# An antibody against a lysine-rich face of an Alba-like protein

Lysines crowd this site, but they share it with glutamates and exposed hydrophobic side chains, so a binder had to accommodate both signs of charge while covering nonpolar surface. The target was a DNA/RNA-binding Alba-like domain-containing protein from Methanobacterium, possibly just one domain of it, and the binder was an antibody Fv. All structures and binding effects here were computed rather than measured, and could be mistaken.

Target: MIVKIGTKKAGSYIDFIKHNPCEILEILSKGFNNSKAVYVAAVMGEQGYNITDFNICTENIGKREPLAVLKIEMRANNGSKVKFG

Starting Fv: VH: DVQLQESGPSLVKPSQTLSLTCSVTGDSISSDFWSWIRKFPGNRLEYMGYVFNSEIFYYNPSLKSRISITRDTSKNQYYLDLNSVTTEDTATYYCANDELDYWGQGTLVTVSA VL: DIVLTQSPATLSVTPGNSVSLSCRASQSSFGDVHWYQQKSHESPRLLIKATSERMSGIPSRFSGSGSGTDFTLSINSVETEDFGMYFCQQEFVGLVTFGGGTKLEIK

Here is the predicted structure of the unmutated complex.
Amino acid sequence: MIVKIGTKKAGSYIDFIKHNPCEILEILSKGFNNSKAVYVAAVMGEQGYNITDFNICTENIGKREPLAVLKIEMRANNGSKVKFG
Amino acid sequence: DVQLQESGPSLVKPSQTLSLTCSVTGDSISSDFWSWIRKFPGNRLEYMGYVFNSEIFYYNPSLKSRISITRDTSKNQYYLDLNSVTTEDTATYYCANDELDYWGQGTLVTVSA
Amino acid sequence: DIVLTQSPATLSVTPGNSVSLSCRASQSSFGDVHWYQQKSHESPRLLIKATSERMSGIPSRFSGSGSGTDFTLSINSVETEDFGMYFCQQEFVGLVTFGGGTKLEIK
Repeated sequence: MIVKIGTKKAGSYIDFIKHNPCEILEILSKGFNNSKAVYVAAVMGEQGYNITDFNICTENIGKREPLAVLKIEMRANNGSKVKFG
Repeated sequence: DVQLQESGPSLVKPSQTLSLTCSVTGDSISSDFWSWIRKFPGNRLEYMGYVFNSEIFYYNPSLKSRISITRDTSKNQYYLDLNSVTTEDTATYYCANDELDYWGQGTLVTVSA
Repeated sequence: DIVLTQSPATLSVTPGNSVSLSCRASQSSFGDVHWYQQKSHESPRLLIKATSERMSGIPSRFSGSGSGTDFTLSINSVETEDFGMYFCQQEFVGLVTFGGGTKLEIK
């Protein structure tokens, strides 16, 4: 499942992931949203997901203020879906 | 000052593949997300999906296995392929950046026998 | 799936009067909406992002508000160049949806 982090609060993404459990979670972000993506990943790490990959690249090297693009891949423990409720 | 321009055929026969190119100038397409959107007759907009690279992309579930969005960073272009088209795929197709604040001019594609 | 319902479908107004365009999400929304204007033979133009943030170069007569499932684009003292289509849009976790649009036309 791909979760692209946008301008909403981190809790919105966390709640979405909790209500849509999956085996493989990919969290994507750009620029200002990168700190939020790291926070969401950290919270999901406490919820039975493990980080399996972490990639950083920069958009467009020619720009005055290029933005970092972040991909965090996580996998649910032992193939079990994480549920709350 | 990012500029996007769609190109490709204006007429496609039913059951064929619709293939479009977006040429981007003023910015590199590397390390960013790039979108396709279409507007049907009657002014309905549909987000089709985005590409970041060969491993990271998103396709609207309504299009499922019919759609492919790819890129060529050496040409600074990205592409839309829509398989098995019908007359219901007649629309104006737009390419756009991630934030959807820079759009191409749009290209009308008619699907007709 | 989240459906964005815009109302009214058509809004007839005399220039100089003020109007409000409605966008309603079909279920609990996970955030803000964005507003676009599209005139005949033009590409969509982003007016308002994140419910209320006016884009650079957009006249101050355009404003956005709302939360939850109900969002509004307001145009104070409509000008003749404002006629055209208006769309709301919501994005969350890669899911992008557009409203059906409101046509703003001269009365």

Numbering runs sequentially along each chain. Antibody residues are marked heavy or light, and unmarked residues belong to the target. Each mutant was made from, and compared with, the best design so far, the incumbent.

## 1. Heavy D98K

The mutation was D to K at heavy position 98, in CDR-H3, where the aspartate formed salt bridges with K4 and K30. The predicted effect on binding was strongly unfavorable, and the starting design stayed. No reliable pose emerged, presumably because a positive charge now faced two lysines.

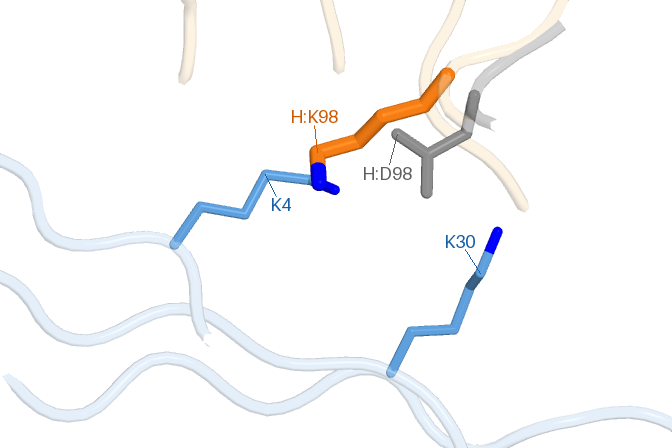
Heavy D98K laid onto the earlier pose beside K4 and K30, with the old side chain gray, the new one orange and target residues blue. In every panel, a dashed line is a polar contact in that particular model; the text goes by what most predictions agree on, which may be fewer bonds.

## 2. Light V93W

Light V93, in CDR-L3, lay against V3, Y13 and F16. The model suggested that V to W at position 93 left affinity about where it was, so the valine stayed. Tryptophan met the same residues, but the pose shifted: E59 left heavy D32 for heavy S30 and heavy R71. The patch apparently accepted extra bulk without rewarding it.

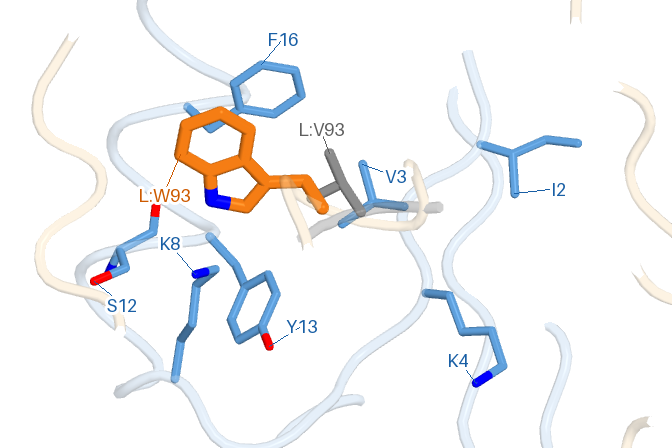
Light V93W with V3, Y13, F16 and neighboring target residues.

## 3. Heavy F33G and I56V

This mutant combined F to G at heavy position 33 with I to V at heavy position 56. The phenylalanine, in CDR-H1, covered K4, L28 and V69, while the isoleucine, in CDR-H2, touched L28 and K71. With both introduced, predicted binding was greatly weakened, and neither was kept. The complex had no dependable pose. Stripping nonpolar cover from the target's strands was the likely cause, though the two mutations could not be separated.

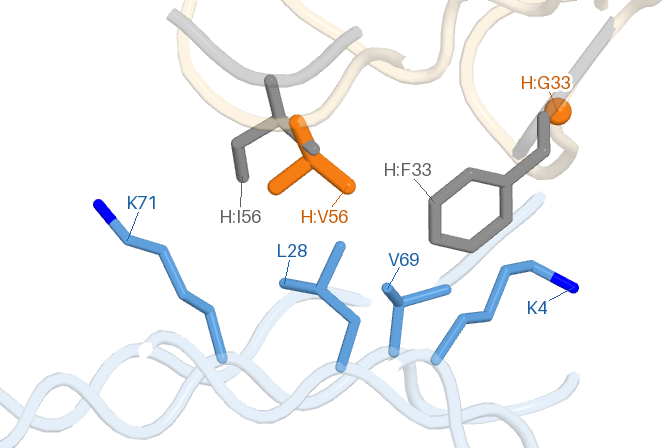
Heavy F33G and I56V laid onto the earlier pose near K4, L28, V69 and K71.

## 4. Heavy I56Q

Here I to Q at heavy position 56 alone replaced the side chain resting on L28 and K71. The computed effect was roughly neutral, and the incumbent stood. Glutamine kept K71 but lost L28. That tolerance pointed toward heavy F33 as the costlier loss in the previous mutant, without proving it.

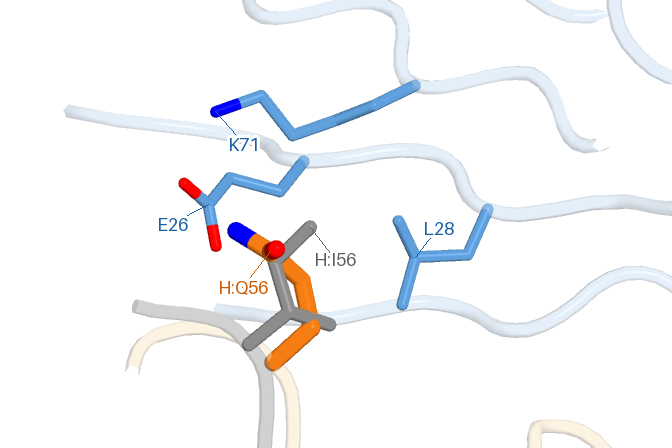
Heavy I56Q with E26, L28 and K71.

## 5. Heavy Y50F and light F30V

The mutations were Y to F at heavy position 50, in CDR-H2 against K4, and F to V at light position 30, in CDR-L1 against K8. The model put affinity higher than before, and the double mutant became the incumbent. Heavy F50 still leaned on K4, light V30 hydrogen-bonded to K8 through its backbone, and light V93 gained a backbone-to-backbone hydrogen bond with K4. The smaller side chain may have let the light chain settle closer, but this mutant alone could not assign credit.

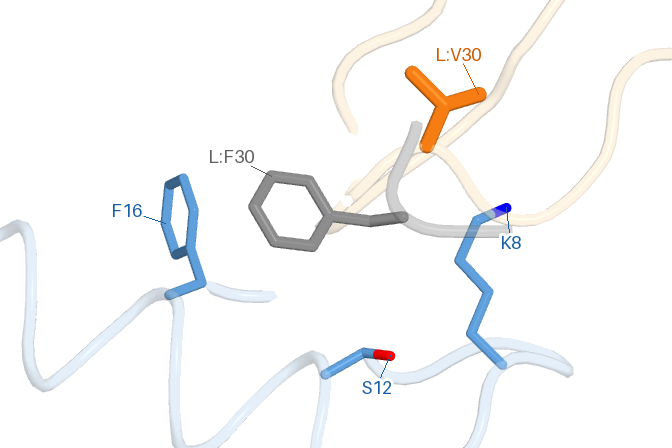
Light F30V with K8, S12 and F16.

## 6. Light G94P

Light G94, in CDR-L3, only grazed K4. When G to P at position 94 was introduced, predicted binding was essentially unchanged, and the glycine was retained. Proline reached I2 and heavy F50 reached L28, but the salt bridge from heavy E99 to K30 and the new light V93 hydrogen bond disappeared. Gains and losses seemed to cancel.

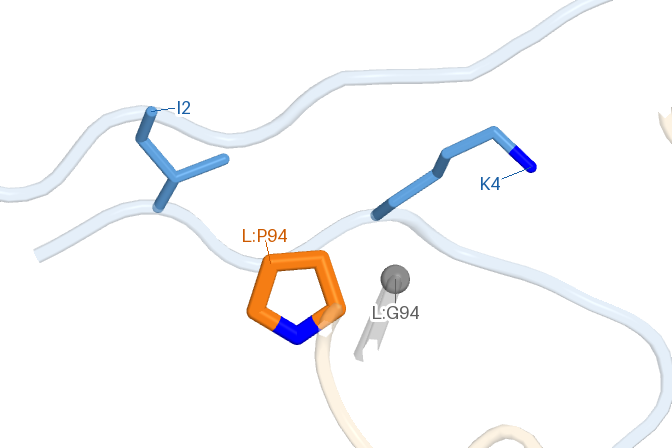
Light G94P with I2 and K4.

## 7. Heavy D27P

Next came D to P at heavy position 27, in CDR-H1, where the incumbent's aspartate merely brushed R64. The predicted effect was favorable, and the mutation was carried forward. Proline settled against I61, as did heavy Y102, although the light V93 hydrogen bond to K4 was lost. Covering a loop isoleucine was probably worth more than a poorly engaged charge.

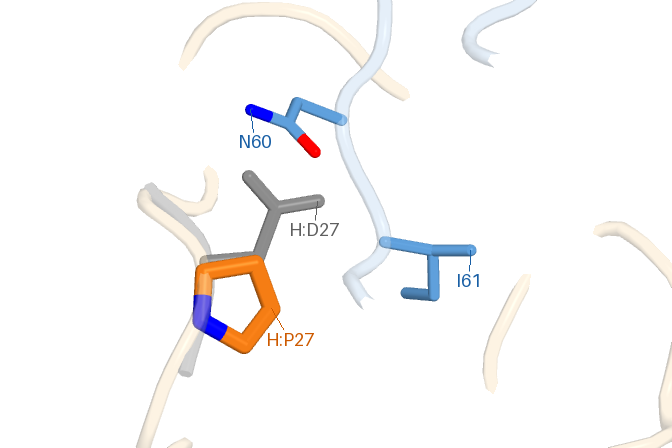
Heavy D27P near N60 and I61, with the old binder laid onto the new pose.

## 8. Heavy F50Q

The mutation F to Q at heavy position 50 replaced the ring lying against K4. The model suggested lower affinity, so the phenylalanine stayed. Glutamine hydrogen-bonded to K4, and heavy Y58 and heavy D101 picked up K4 and R64 respectively. However, heavy F33 lost V69 and heavy I56 lost K71. An aromatic ring here may both cover the lysine's aliphatic stem and support neighboring packing.

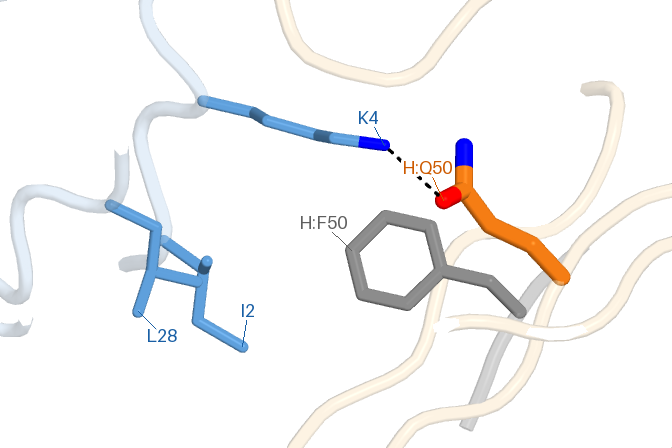
Heavy F50Q with I2, K4 and L28.

## 9. Heavy D98G and light V93L

This mutant paired D to G at heavy position 98, the partner of K4 and K30, with V to L at light position 93, which touched V3, Y13 and F16. Together they greatly weakened predicted binding, and both were dropped. Glycine made no lasting contact, while leucine kept the valine's partners. New salt bridges, from light E91 to K4 and heavy D101 to R64, did not compensate. Given the earlier single mutants at these positions, losing the aspartate was the likelier cause.

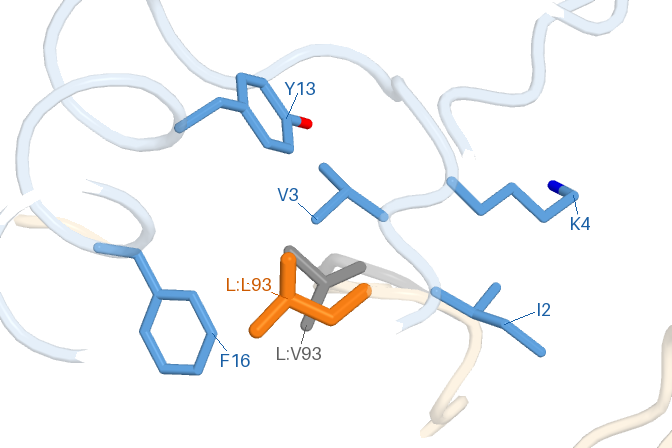
Light V93L with I2, V3, K4, Y13 and F16.

## 10. Heavy D32E

Heavy D32, in CDR-H1, formed a salt bridge with K30 but also pressed against the like-charged E59. For D to E at position 32, the computed effect was unfavorable, and the incumbent held. Glutamate kept those same relationships, while heavy V2 and heavy Y102 lost I61, and light E91 lost its hydrogen bond to the T7 backbone. The longer acid may have disturbed the fit without relieving the repulsion.

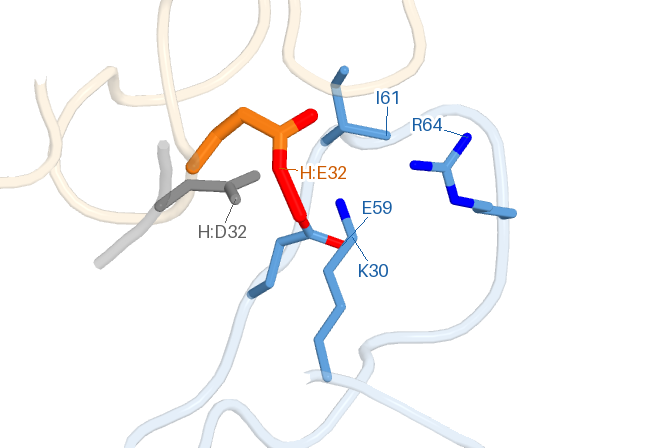
Heavy D32E with K30, E59, I61 and R64.

## 11. Heavy D32Y

The mutation Y in place of D at heavy position 32 removed the charge between K30 and E59. The model left affinity about where it was, and the aspartate remained. Tyrosine rested on E59 and I61. Heavy D101 paired with R64 and light V93 regained its bond to K4, while light E91 lost T7. Relief from repulsion plausibly offset the forfeited K30 salt bridge.

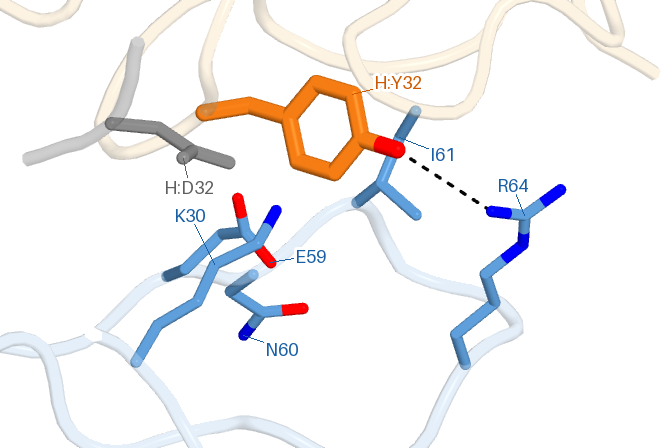
Heavy D32Y with K30, E59, N60, I61 and R64.

## 12. Light S29D

Light S29, in CDR-L1, had only glancing contact with K8 and S12. When S to D at position 29 was introduced, predicted binding improved, giving a new incumbent. The aspartate itself only skimmed K8 and K9, so direct contacts did not explain the gain. Longer-range attraction to those lysines was one possibility.

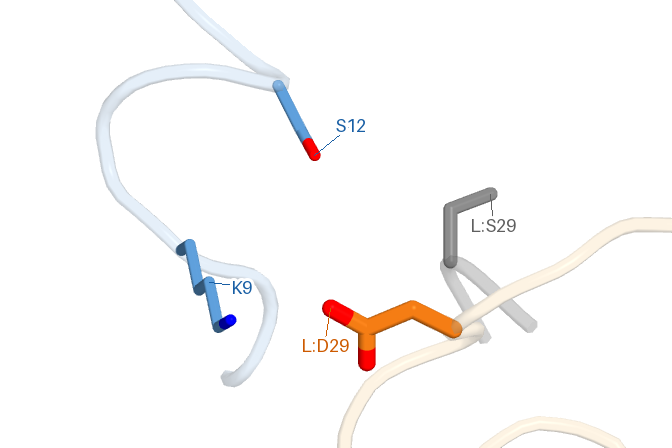
Light S29D with K9 and S12.

## 13. Heavy D32S

The mutation was D to S at heavy position 32, where the aspartate still bridged to K30 and crowded E59. The predicted effect was favorable, and serine was kept. It hydrogen-bonded to E59, and heavy D101 paired with R64. Heavy D98 took over packing against K30 from heavy F33, though it also came near E59. Since tyrosine had been neutral, removing the charge seemed insufficient. A small donor that turned E59 into a partner probably made the difference.

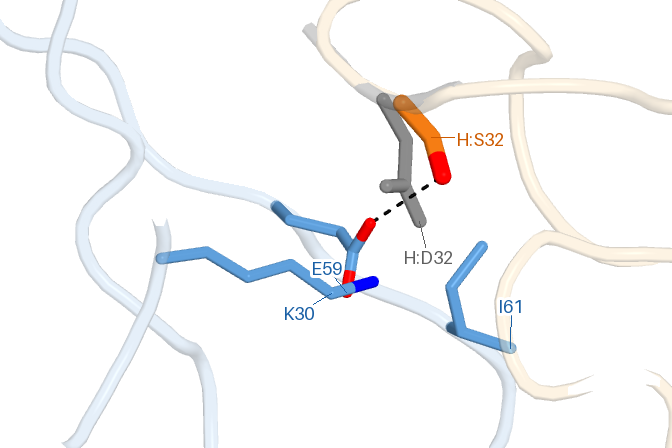
Heavy D32S with K30, E59 and I61.

## 14. Heavy F50Y

The mutation F to Y at heavy position 50 restored the original residue where phenylalanine lay against K4. The model suggested much the same affinity, so phenylalanine stayed. Tyrosine made the same contact, implying that the ring mattered and the hydroxyl did not. Light F30V therefore looked the likelier source of the gain in mutant 5, although the background had since changed.

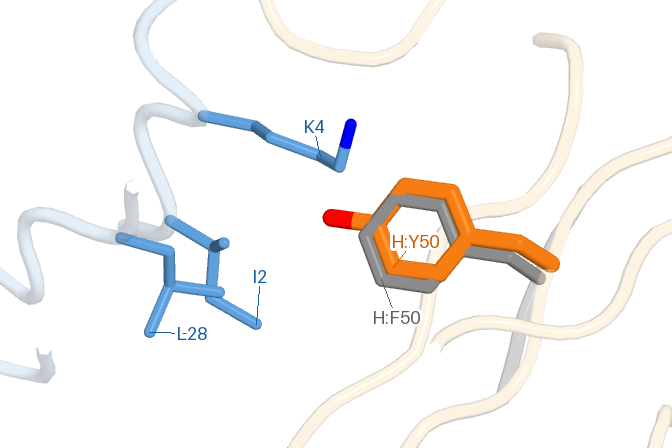
Heavy F50Y with I2, K4 and L28.

## 15. Heavy Y102N

Heavy Y102, in CDR-H3, lay against I61 and R64. When Y to N at position 102 was introduced, predicted binding was essentially unchanged, and the tyrosine was retained. Asparagine lost I61 and scarcely reached R64. Other residues, including heavy P27, may have covered I61 well enough.

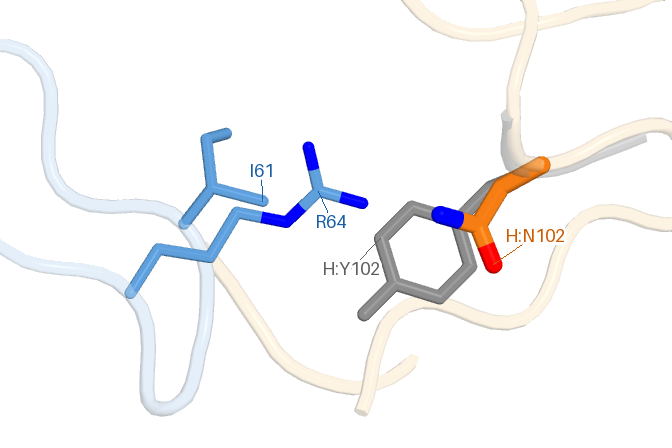
Heavy Y102N with I61 and R64.

## What this target wanted

The best design overall was mutant 13, carrying heavy D27P, D32S and Y50F with light S29D and F30V. It had a confidently modelled interface and was predicted to bind far better than the starting Fv.

Final Fv: VH: DVQLQESGPSLVKPSQTLSLTCSVTGPSISSSFWSWIRKFPGNRLEYMGFVFNSEIFYYNPSLKSRISITRDTSKNQYYLDLNSVTTEDTATYYCANDELDYWGQGTLVTVSA VL: DIVLTQSPATLSVTPGNSVSLSCRASQSDVGDVHWYQQKSHESPRLLIKATSERMSGIPSRFSGSGSGTDFTLSINSVETEDFGMYFCQQEFVGLVTFGGGTKLEIK

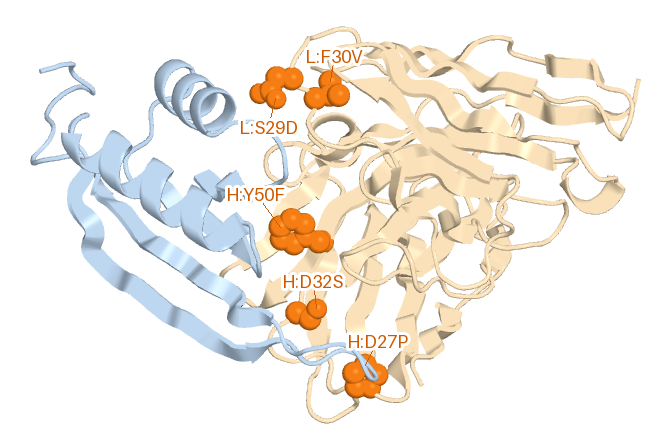
The whole final complex, with the target pale blue, the binder pale orange and side chains that differ from the start as orange spheres.

The predictions favored an acid at heavy 98 to pair with K4 and K30, flanked by aromatic rings at heavy 50 and probably heavy 33 over the target's strands. They preferred a small hydrogen-bond donor at heavy 32 facing E59, and proline at heavy 27 against I61. On the light chain they favored aspartate at 29 near K8 and K9, which hydrogen-bonded to S12 in the final model, and probably valine over phenylalanine at 30. Light F92, never varied, and light V93 covered Y13 and F16.

Heavy 56 and 102 and light 93 and 94 tolerated the single substitutions tried, without predicted gain. The changes to avoid, by these predictions, were reversing or removing the charge at heavy 98, trading the heavy 50 ring for glutamine, shrinking heavy 33 and 56 together, and lengthening the acid beside E59.